# Antibody variants against a Micrococcaceae biotin attachment protein

This site on the biotin attachment protein from Micrococcaceae poses a problem of mixed chemistry. Aromatic and aliphatic groups that suit a nonpolar partner lie among an exposed arginine, histidines and glutamates, mostly on loops. A binder has to cover the greasy parts without burying a charge that has no partner.

The structures and binding effects here are a model's informed guesses, and none has been measured.

Target sequence: MSEILFPVLSEKNLEAGGTVATWFAPGRHRSGQDELIAELAVDKVDMEITAPEARTLTHLVEEGAIVKQQTVIATIG

Starting antibody Fv: VH: EVKLVESGGGLVKPGGSLKLSCAASGFTFSSHSMSWVRQSPEKRLEWVAEVWYKGNYDYYPDTVTGRFTISRDNAKNILYLEMSSLRSEDTAMYYCTRLGGKPSSEGAMEYWGQGTLVTVSA VL: DILLTQSPASLSASVGETVTITCRASENINNKLAWYQQKQGKSPQLLVYNANTLAEGVPSRFSGSGSDTQFSLKINTLQPEDFGTYYCQHSGDGPLTFGGGTKLEIK

Backbone model:
Amino acid sequence: MSEILFPVLSEKNLEAGGTVATWFAPGRHRSGQDELIAELAVDKVDMEITAPEARTLTHLVEEGAIVKQQTVIATIG
Amino acid sequence: EVKLVESGGGLVKPGGSLKLSCAASGFTFSSHSMSWVRQSPEKRLEWVAEVWYKGNYDYYPDTVTGRFTISRDNAKNILYLEMSSLRSEDTAMYYCTRLGGKPSSEGAMEYWGQGTLVTVSA
Amino acid sequence: DILLTQSPASLSASVGETVTITCRASENINNKLAWYQQKQGKSPQLLVYNANTLAEGVPSRFSGSGSDTQFSLKINTLQPEDFGTYYCQHSGDGPLTFGGGTKLEIK
Repeated sequence: MSEILFPVLSEKNLEAGGTVATWFAPGRHRSGQDELIAELAVDKVDMEITAPEARTLTHLVEEGAIVKQQTVIATIG
Repeated sequence: EVKLVESGGGLVKPGGSLKLSCAASGFTFSSHSMSWVRQSPEKRLEWVAEVWYKGNYDYYPDTVTGRFTISRDNAKNILYLEMSSLRSEDTAMYYCTRLGGKPSSEGAMEYWGQGTLVTVSA
Repeated sequence: DILLTQSPASLSASVGETVTITCRASENINNKLAWYQQKQGKSPQLLVYNANTLAEGVPSRFSGSGSDTQFSLKINTLQPEDFGTYYCQHSGDGPLTFGGGTKLEIK
């Protein structure tokens, strides 16, 4: 099982809250390796996240929730 | 008030087809995954379809895979279940359900409609 | 698929009693279990999700407990409106599945 963290997108403001702007794959879904699963946003910076493994995706935060950078937002296992 | 109203059930011969509808109101339909659950005459519950709130992923148990198709129209707030190659064991009350919108509740059926009866008989 | 075994299949109890029904999963499902109540002639209603979280509007006399493979639903101070059938449901990974039900009859 692997954890998917909200990456550091704003190094100048590590305390900035970010959001899971969009989930592209549902929870309880068996993802393919490198499948696009989320778009994250902090301030005006965004990033797409892909699945690191072909395993079952579990969401830990809902779309639009505000979380700190480095928070675990999903697991793959 | 969350409201789910199923329609389209009826009597169908084996091998036939039927399309169920579920009209949803009282919540943001496009924010919730939806499912269909059926209850047999023996009162056993079986999940038979699920569609993600964005509409591009759908899931089925082996008992109905290839015969049932779930779909949704987020503009009209309607959930559908297309059933084909119907068998006598598909006879059941079919419920439209709303799945939870939070990660902690997303596999639970938070709200259920009143059901629509499908009878498959020669 | 996760097989859920409920017991007892039926029970009778008097108003004011406390009852407990159980659900056993065929493999570890962590806390991914829900409970539903179905009154005669009605559709099921969610009581508990994540093993021990009460759904909105559910009276506090209901409580869920357990994890992994062993789960219970407890009804304190049974009321006449609690008559019906109770189902557990695997709400986690893979196909969603239901237990066979427990019929609660009020004496």

Numbering is sequential along each chain. Antibody residues carry a VH or VL label, and unlabelled residues belong to the target.

At the start, VH W52 in CDR-H2 lies across W23, F24, A25 and P26, while VH P103 in CDR-H3 rests against H59, L60 and V61. R28 forms a salt bridge with VH E50 and also meets CDR-L3. Each variant is built from, and compared with, the best design so far.

## 1. VL position 94

Mutating G to Y at position 94 of VL, in CDR-L3, is predicted to be neutral. The glycine only grazes R28, whereas the tyrosine lies against it and forms a hydrogen bond. However, VL G92 and VL L96 lose their contacts with R28, and VL D93 loses its packing against T56. Gains and losses seem to cancel, and the starting design stays.

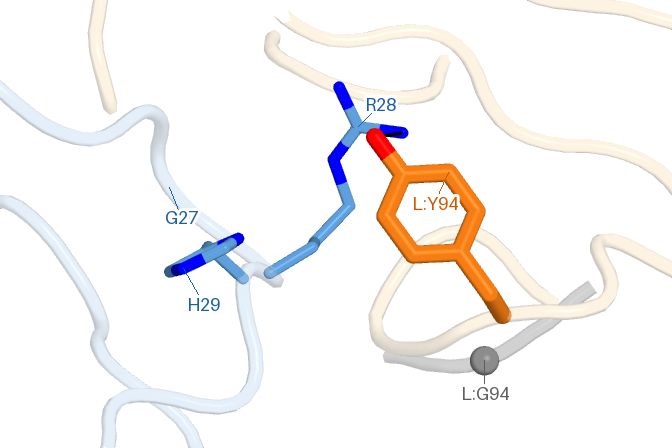
G to Y at VL position 94, with the old side chain in gray, the new one in orange and target residues G27, R28 and H29 in blue. Dashes in these pictures mark polar contacts in a single prediction; the discussion ignores those that don't recur across predictions.

## 2. VL position 91

With S to A at position 91 of VL, the antibody is about as likely to bind, by the model. Both CDR-L3 side chains make only marginal contact with R28, so the hydroxyl probably contributes little. The mutation is not kept.

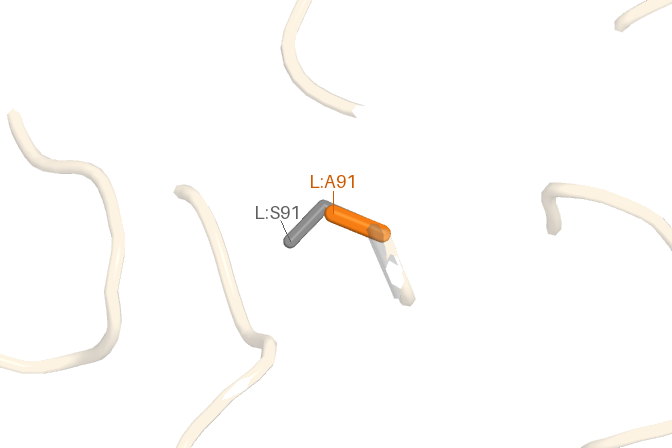
S to A at VL position 91, with no target residue near enough to draw.

## 3. VH positions 52 and 53, VL position 96

This variant combines W to F at position 52 and Y to R at position 53 of VH with L to D at position 96 of VL. The predicted effect is negative, and it is dropped. The model cannot place the antibody confidently, so the new contacts are unknown. The mutations shrink the ring covering W23 through P26, replace a tyrosine hydrogen-bonded to E63 and put a charge where leucine meets R28. Any of these could be responsible.

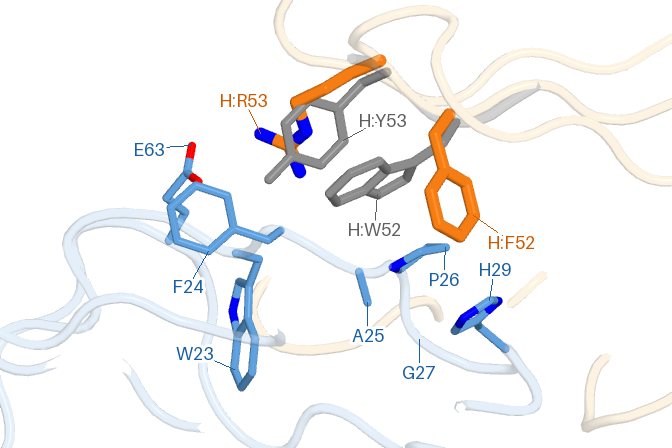
W to F at VH position 52 and Y to R at VH position 53, laid onto the earlier pose near W23 through G27 and E63.

## 4. VH position 104

S to P at position 104 of VH is predicted to be beneficial, giving a new best design so far. Neither residue contacts the target consistently, but proline restricts the backbone and may hold CDR-H3 in a useful shape. Elsewhere, VH K102 now touches E62. H29 gains a hydrogen bond from VH E50, trades its bond to VH Y59 for packing and loses contact with VH Y57.

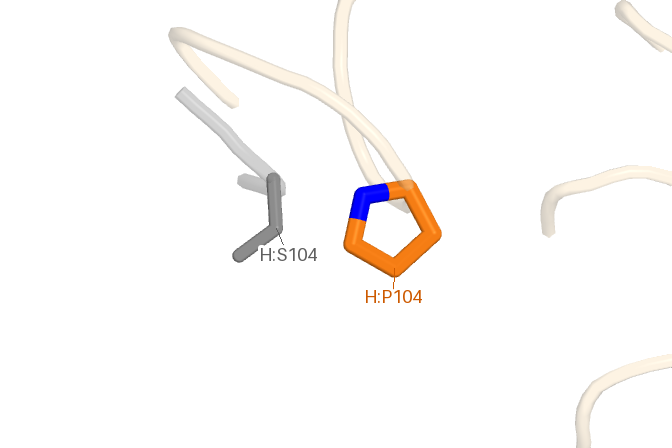
S to P at VH position 104, with no target residue within drawing range.

## 5. VH position 106

Changing E to N at position 106 of VH has no clear predicted effect. Both CDR-H3 side chains merely brush R28, suggesting that the negative charge does little in this pose. VH S105 gains contact with G27 and R28 and a backbone hydrogen bond to H59, while VH K102 leaves E62. The glutamate stays.

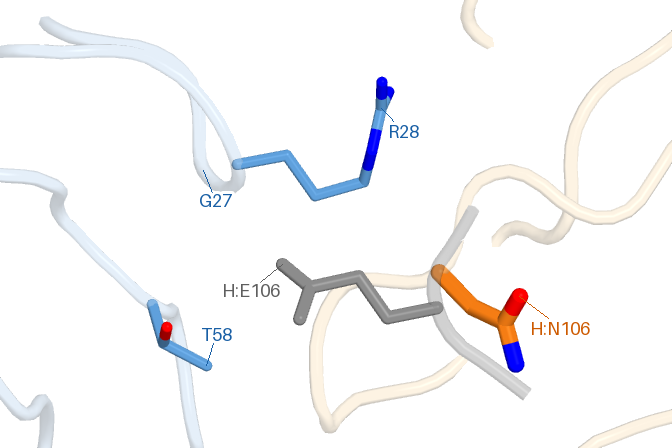
E to N at VH position 106, beside G27, R28 and T58.

## 6. VH positions 57 and 59, VL position 92

Y to N at position 57 and Y to F at position 59 of VH, with G to Q at position 92 of VL, make the antibody much less likely to bind, by the model. No reliable pose emerges. Beforehand, both tyrosines lie against P26, VH Y57 hydrogen-bonds to E35, VH Y59 touches H29, and the VL G92 backbone bonds to R28. Losing a ring or crowding R28 could each matter. The variant is discarded.

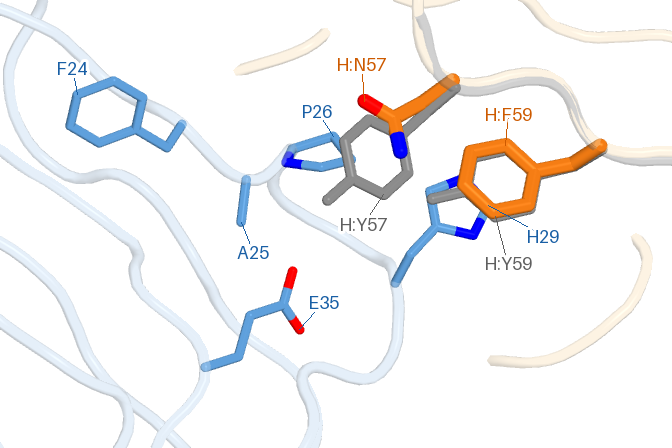
Y to N at VH position 57 and Y to F at VH position 59, overlaid on the earlier pose near P26, H29 and E35.

## 7. VH position 102

For K to R at position 102 of VH, the predicted effect is positive. The lysine touches only E62, while the arginine extends along H59, L60, V61 and E62. Its flat guanidinium group plausibly offers more packing surface while keeping a positive charge near the glutamate. This becomes the best design so far.

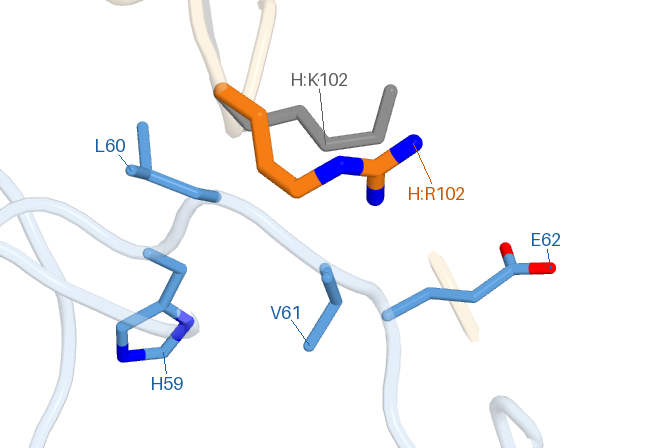
K to R at VH position 102, alongside H59, L60, V61 and E62.

## 8. VH positions 52, 53 and 106

Three VH mutations, W to M at position 52, Y to R at position 53 and E to S at position 106, are together predicted to be strongly deleterious. The model finds no dependable placement. At this stage VH Y53 hardly reaches W23 or E63, and VH E106 rests against R28. VH W52 has the broadest footprint, so losing its flat ring is a plausible but unisolated cause. None is kept.

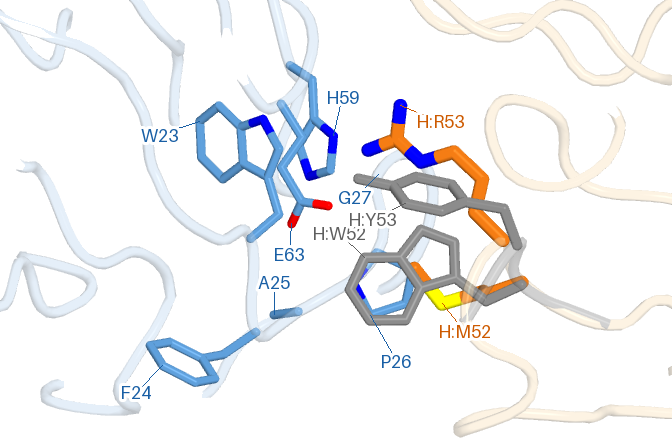
W to M at VH position 52 and Y to R at VH position 53, superimposed on the earlier pose near W23 through G27, H59 and E63.

## 9. VH position 102

R to F at position 102 of VH leaves the antibody less likely to bind, by the model. Phenylalanine still touches H59 and E62 but misses L60 and V61, and it brings no charge to complement E62. VL D93 also loses its hydrogen bond to T56. New contacts from VH E50 to H29 and from the VL G94 backbone to R28 apparently do not compensate, so arginine remains.

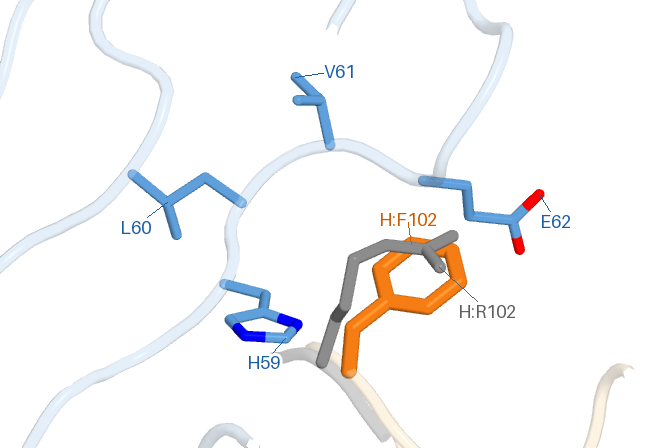
R to F at VH position 102, next to H59 through E62.

## 10. VL position 93

The predicted effect of D to S at position 93 of VL is strongly negative. Serine touches R28 and T56 but lacks the aspartate's hydrogen bond to T56. Although VL G94 gains a backbone bond to R28, CDR-H3 loses contacts with T58, H59 and V61. A carboxylate here may help seat the whole antibody, and the aspartate is retained.

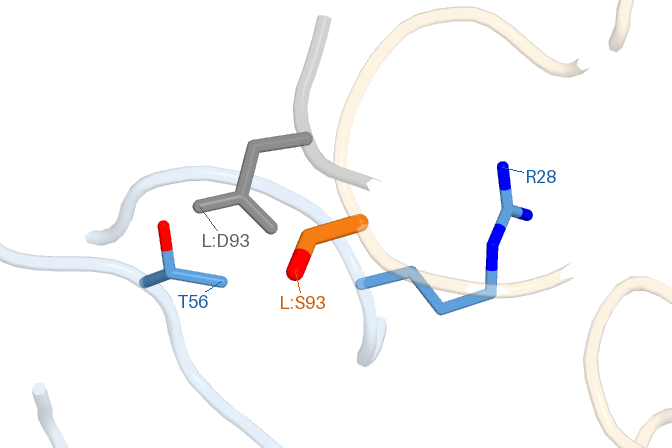
D to S at VL position 93, near R28 and T56.

## 11. VH position 53

Y to K at position 53 of VH is predicted to be strongly deleterious and is not adopted. Where the tyrosine only skims W23 and E63, the lysine forms a salt bridge with E63. H29 loses its hydrogen bond to VH E50 but gains one to VH Y59, and VH P103 replaces VH R102 against H59. These exchanges do not readily explain so large a drop.

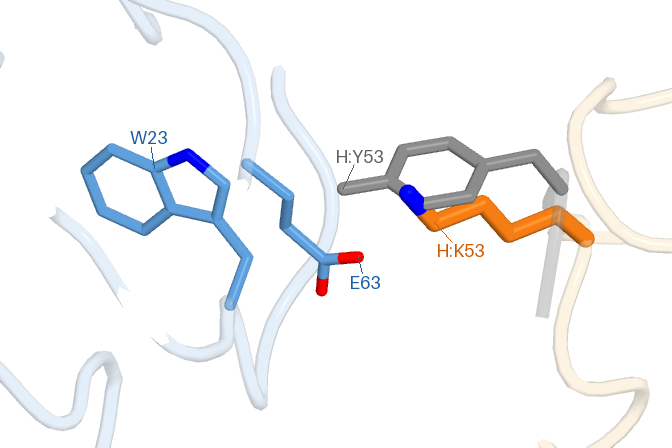
Y to K at VH position 53, beside W23 and E63.

## 12. VH positions 106 and 107, VL position 94

E to Y at position 106 and G to P at position 107 of VH accompany G to D at position 94 of VL. The result is far less likely to bind, by the model, and is set aside. Its pose is uncertain. All three original residues border R28, with VL G94 bonding to it through the backbone. Added bulk and the loss of two flexible glycines may distort the loops around that arginine.

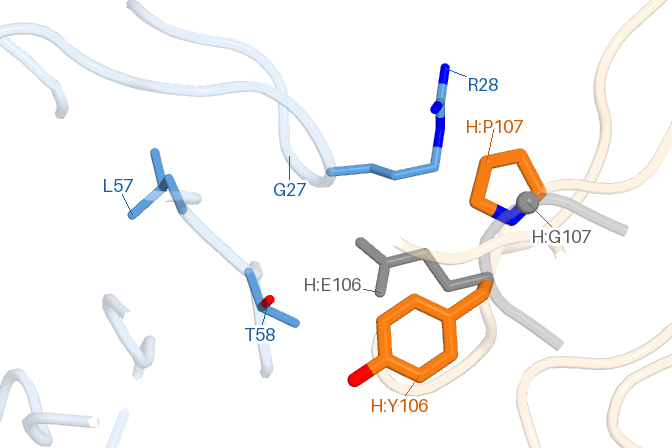
E to Y at VH position 106 and G to P at VH position 107, near G27, R28, L57 and T58.

## 13. VH position 59

Y to R at position 59 of VH has a large negative predicted effect. The tyrosine lies against H29. The arginine instead hydrogen-bonds to the R28 backbone, bringing two positive charges close together, which is probably costly. VH E50 also loses its bond to H29, and VH R102 withdraws from H59 and V61. The tyrosine stays.

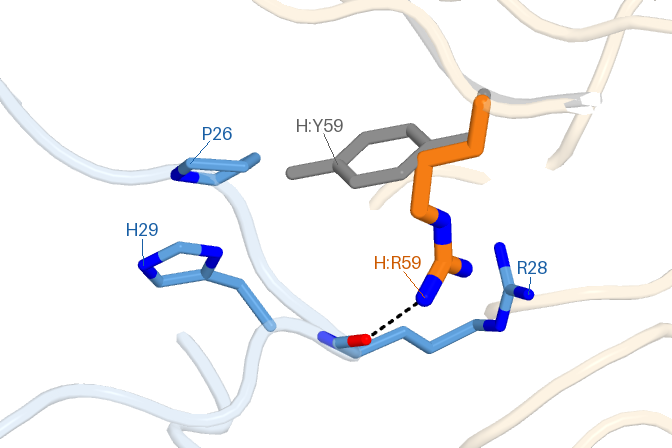
Y to R at VH position 59, facing P26, R28 and H29.

## 14. VH positions 50, 57 and 59

In VH, E to T at position 50, Y to G at position 57 and Y to F at position 59 are jointly predicted to be highly deleterious. No trustworthy pose is found. The mutations remove the carboxylate that pairs with R28 and bonds to H29, the tyrosine that spans P26 and E35, and the hydroxyl of the ring beside H29. Their separate costs are unknown, and all are dropped.

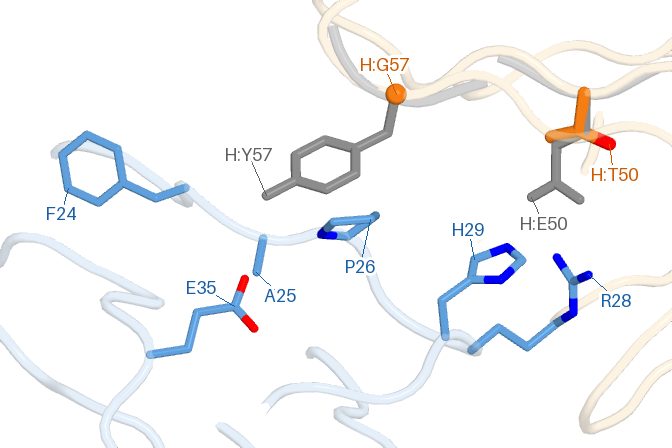
Y to G at VH position 57 and E to T at VH position 50, placed on the earlier pose near P26, R28, H29 and E35.

## 15. VH positions 53 and 108, VL position 93

Y to K at position 53 and A to V at position 108 of VH, with D to E at position 93 of VL, make the antibody more likely to bind, by the model. All three enter the best design so far.

The longer VL E93 keeps the carboxylate, lies against R28, T56 and T58, and hydrogen-bonds to T58 rather than T56. VH K53 forms a salt bridge with E63, while VH K54 loses its own and its bond to the W23 backbone. VH position 108 has no steady target contact before or after. Since the lysine alone is predicted to be deleterious, its effect appears to depend on context, and no single mutation can take the credit.

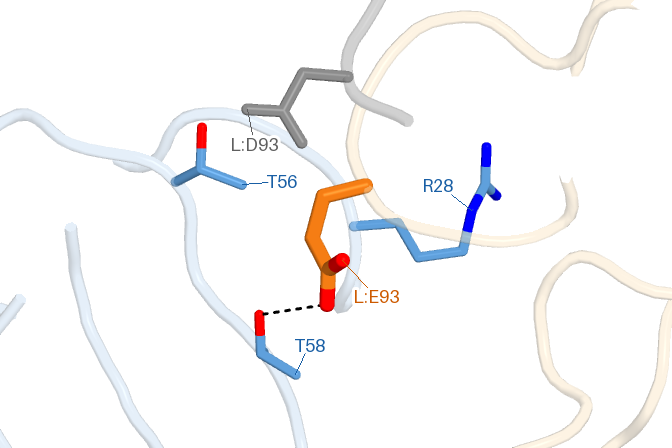
D to E at VL position 93, with R28, T56 and T58.

## 16. VH positions 52, 59 and 106

For W to M at position 52, Y to A at position 59 and E to H at position 106, all in VH, the predicted effect is sharply negative. The model settles on no pose. The variant gives up the rings that cover W23 through P26 and H29, along with a glutamate that now hydrogen-bonds to H59. The combined loss may be too great, and it is not carried forward.

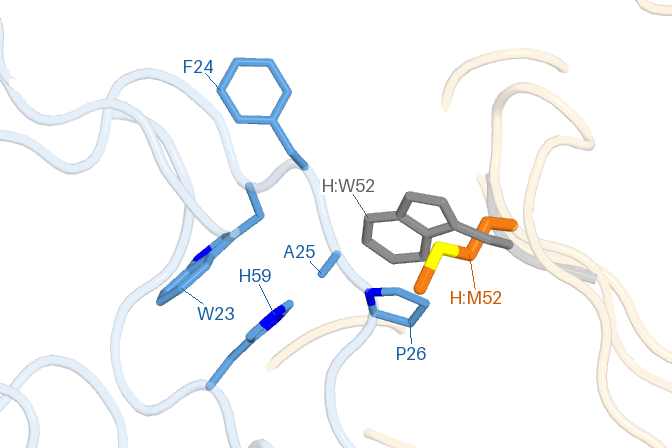
W to M at VH position 52, set on the earlier pose beside W23 through P26 and H59.

## 17. VH position 106

E to W at position 106 of VH is predicted to be strongly deleterious and is not kept. Tryptophan touches R28 and H59 but loses the glutamate's hydrogen bond to H59. Asparagine is predicted to be neutral here in an earlier design that lacks this bond, so bulk or lost hydrogen bonding is a likelier cause than charge alone.

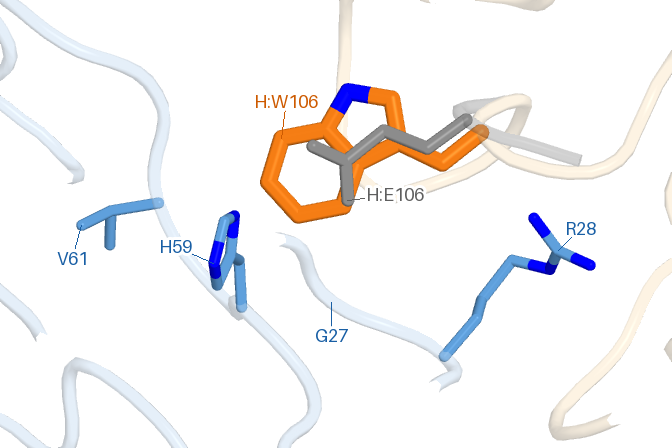
E to W at VH position 106, among G27, R28, H59 and V61.

## The resulting design

The overall best is variant 15, which has a confidently predicted interface and is far more likely to bind than the start, by the model. In VH it carries Y to K at position 53, K to R at position 102, S to P at position 104 and A to V at position 108. In VL it carries D to E at position 93.

Final Fv: VH: EVKLVESGGGLVKPGGSLKLSCAASGFTFSSHSMSWVRQSPEKRLEWVAEVWKKGNYDYYPDTVTGRFTISRDNAKNILYLEMSSLRSEDTAMYYCTRLGGRPPSEGVMEYWGQGTLVTVSA VL: DILLTQSPASLSASVGETVTITCRASENINNKLAWYQQKQGKSPQLLVYNANTLAEGVPSRFSGSGSDTQFSLKINTLQPEDFGTYYCQHSGEGPLTFGGGTKLEIK

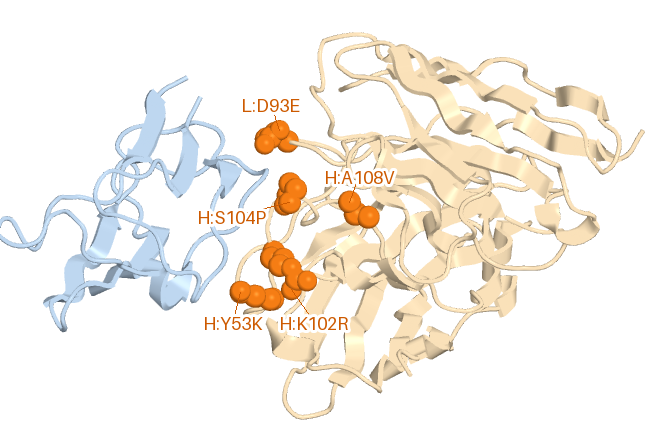
The final complex, with the target in pale blue, the antibody in pale orange and side chains that differ from the start as orange spheres.

## What this target wants

The predictions favor aromatic cover over W23 through P26 and H29, supplied by VH W52, VH Y57 and VH Y59, with VH Y57 also bonding to E35. Of these, only VH position 59 is tested alone. Around R28 they favor acidic and compact partners: VH E50, the backbones of VL G92 and VL G94, the packing of VL L96, and a carboxylate at VL position 93 that can bond to T56 or T58.

Along H59 through E62, they favor arginine at VH position 102, which ends up in a salt bridge with E62. VH P103 supplies packing, a proline at VH position 104 probably supports the loop, and a modest polar side chain suits VH position 106. Lysine at VH position 53 pairs with E63 but is favored only alongside its companion mutations.

The predictions argue against a positive charge beside R28, a bulky ring at VH position 106, serine at VL position 93, and combinations that strip the CDR-H2 aromatics.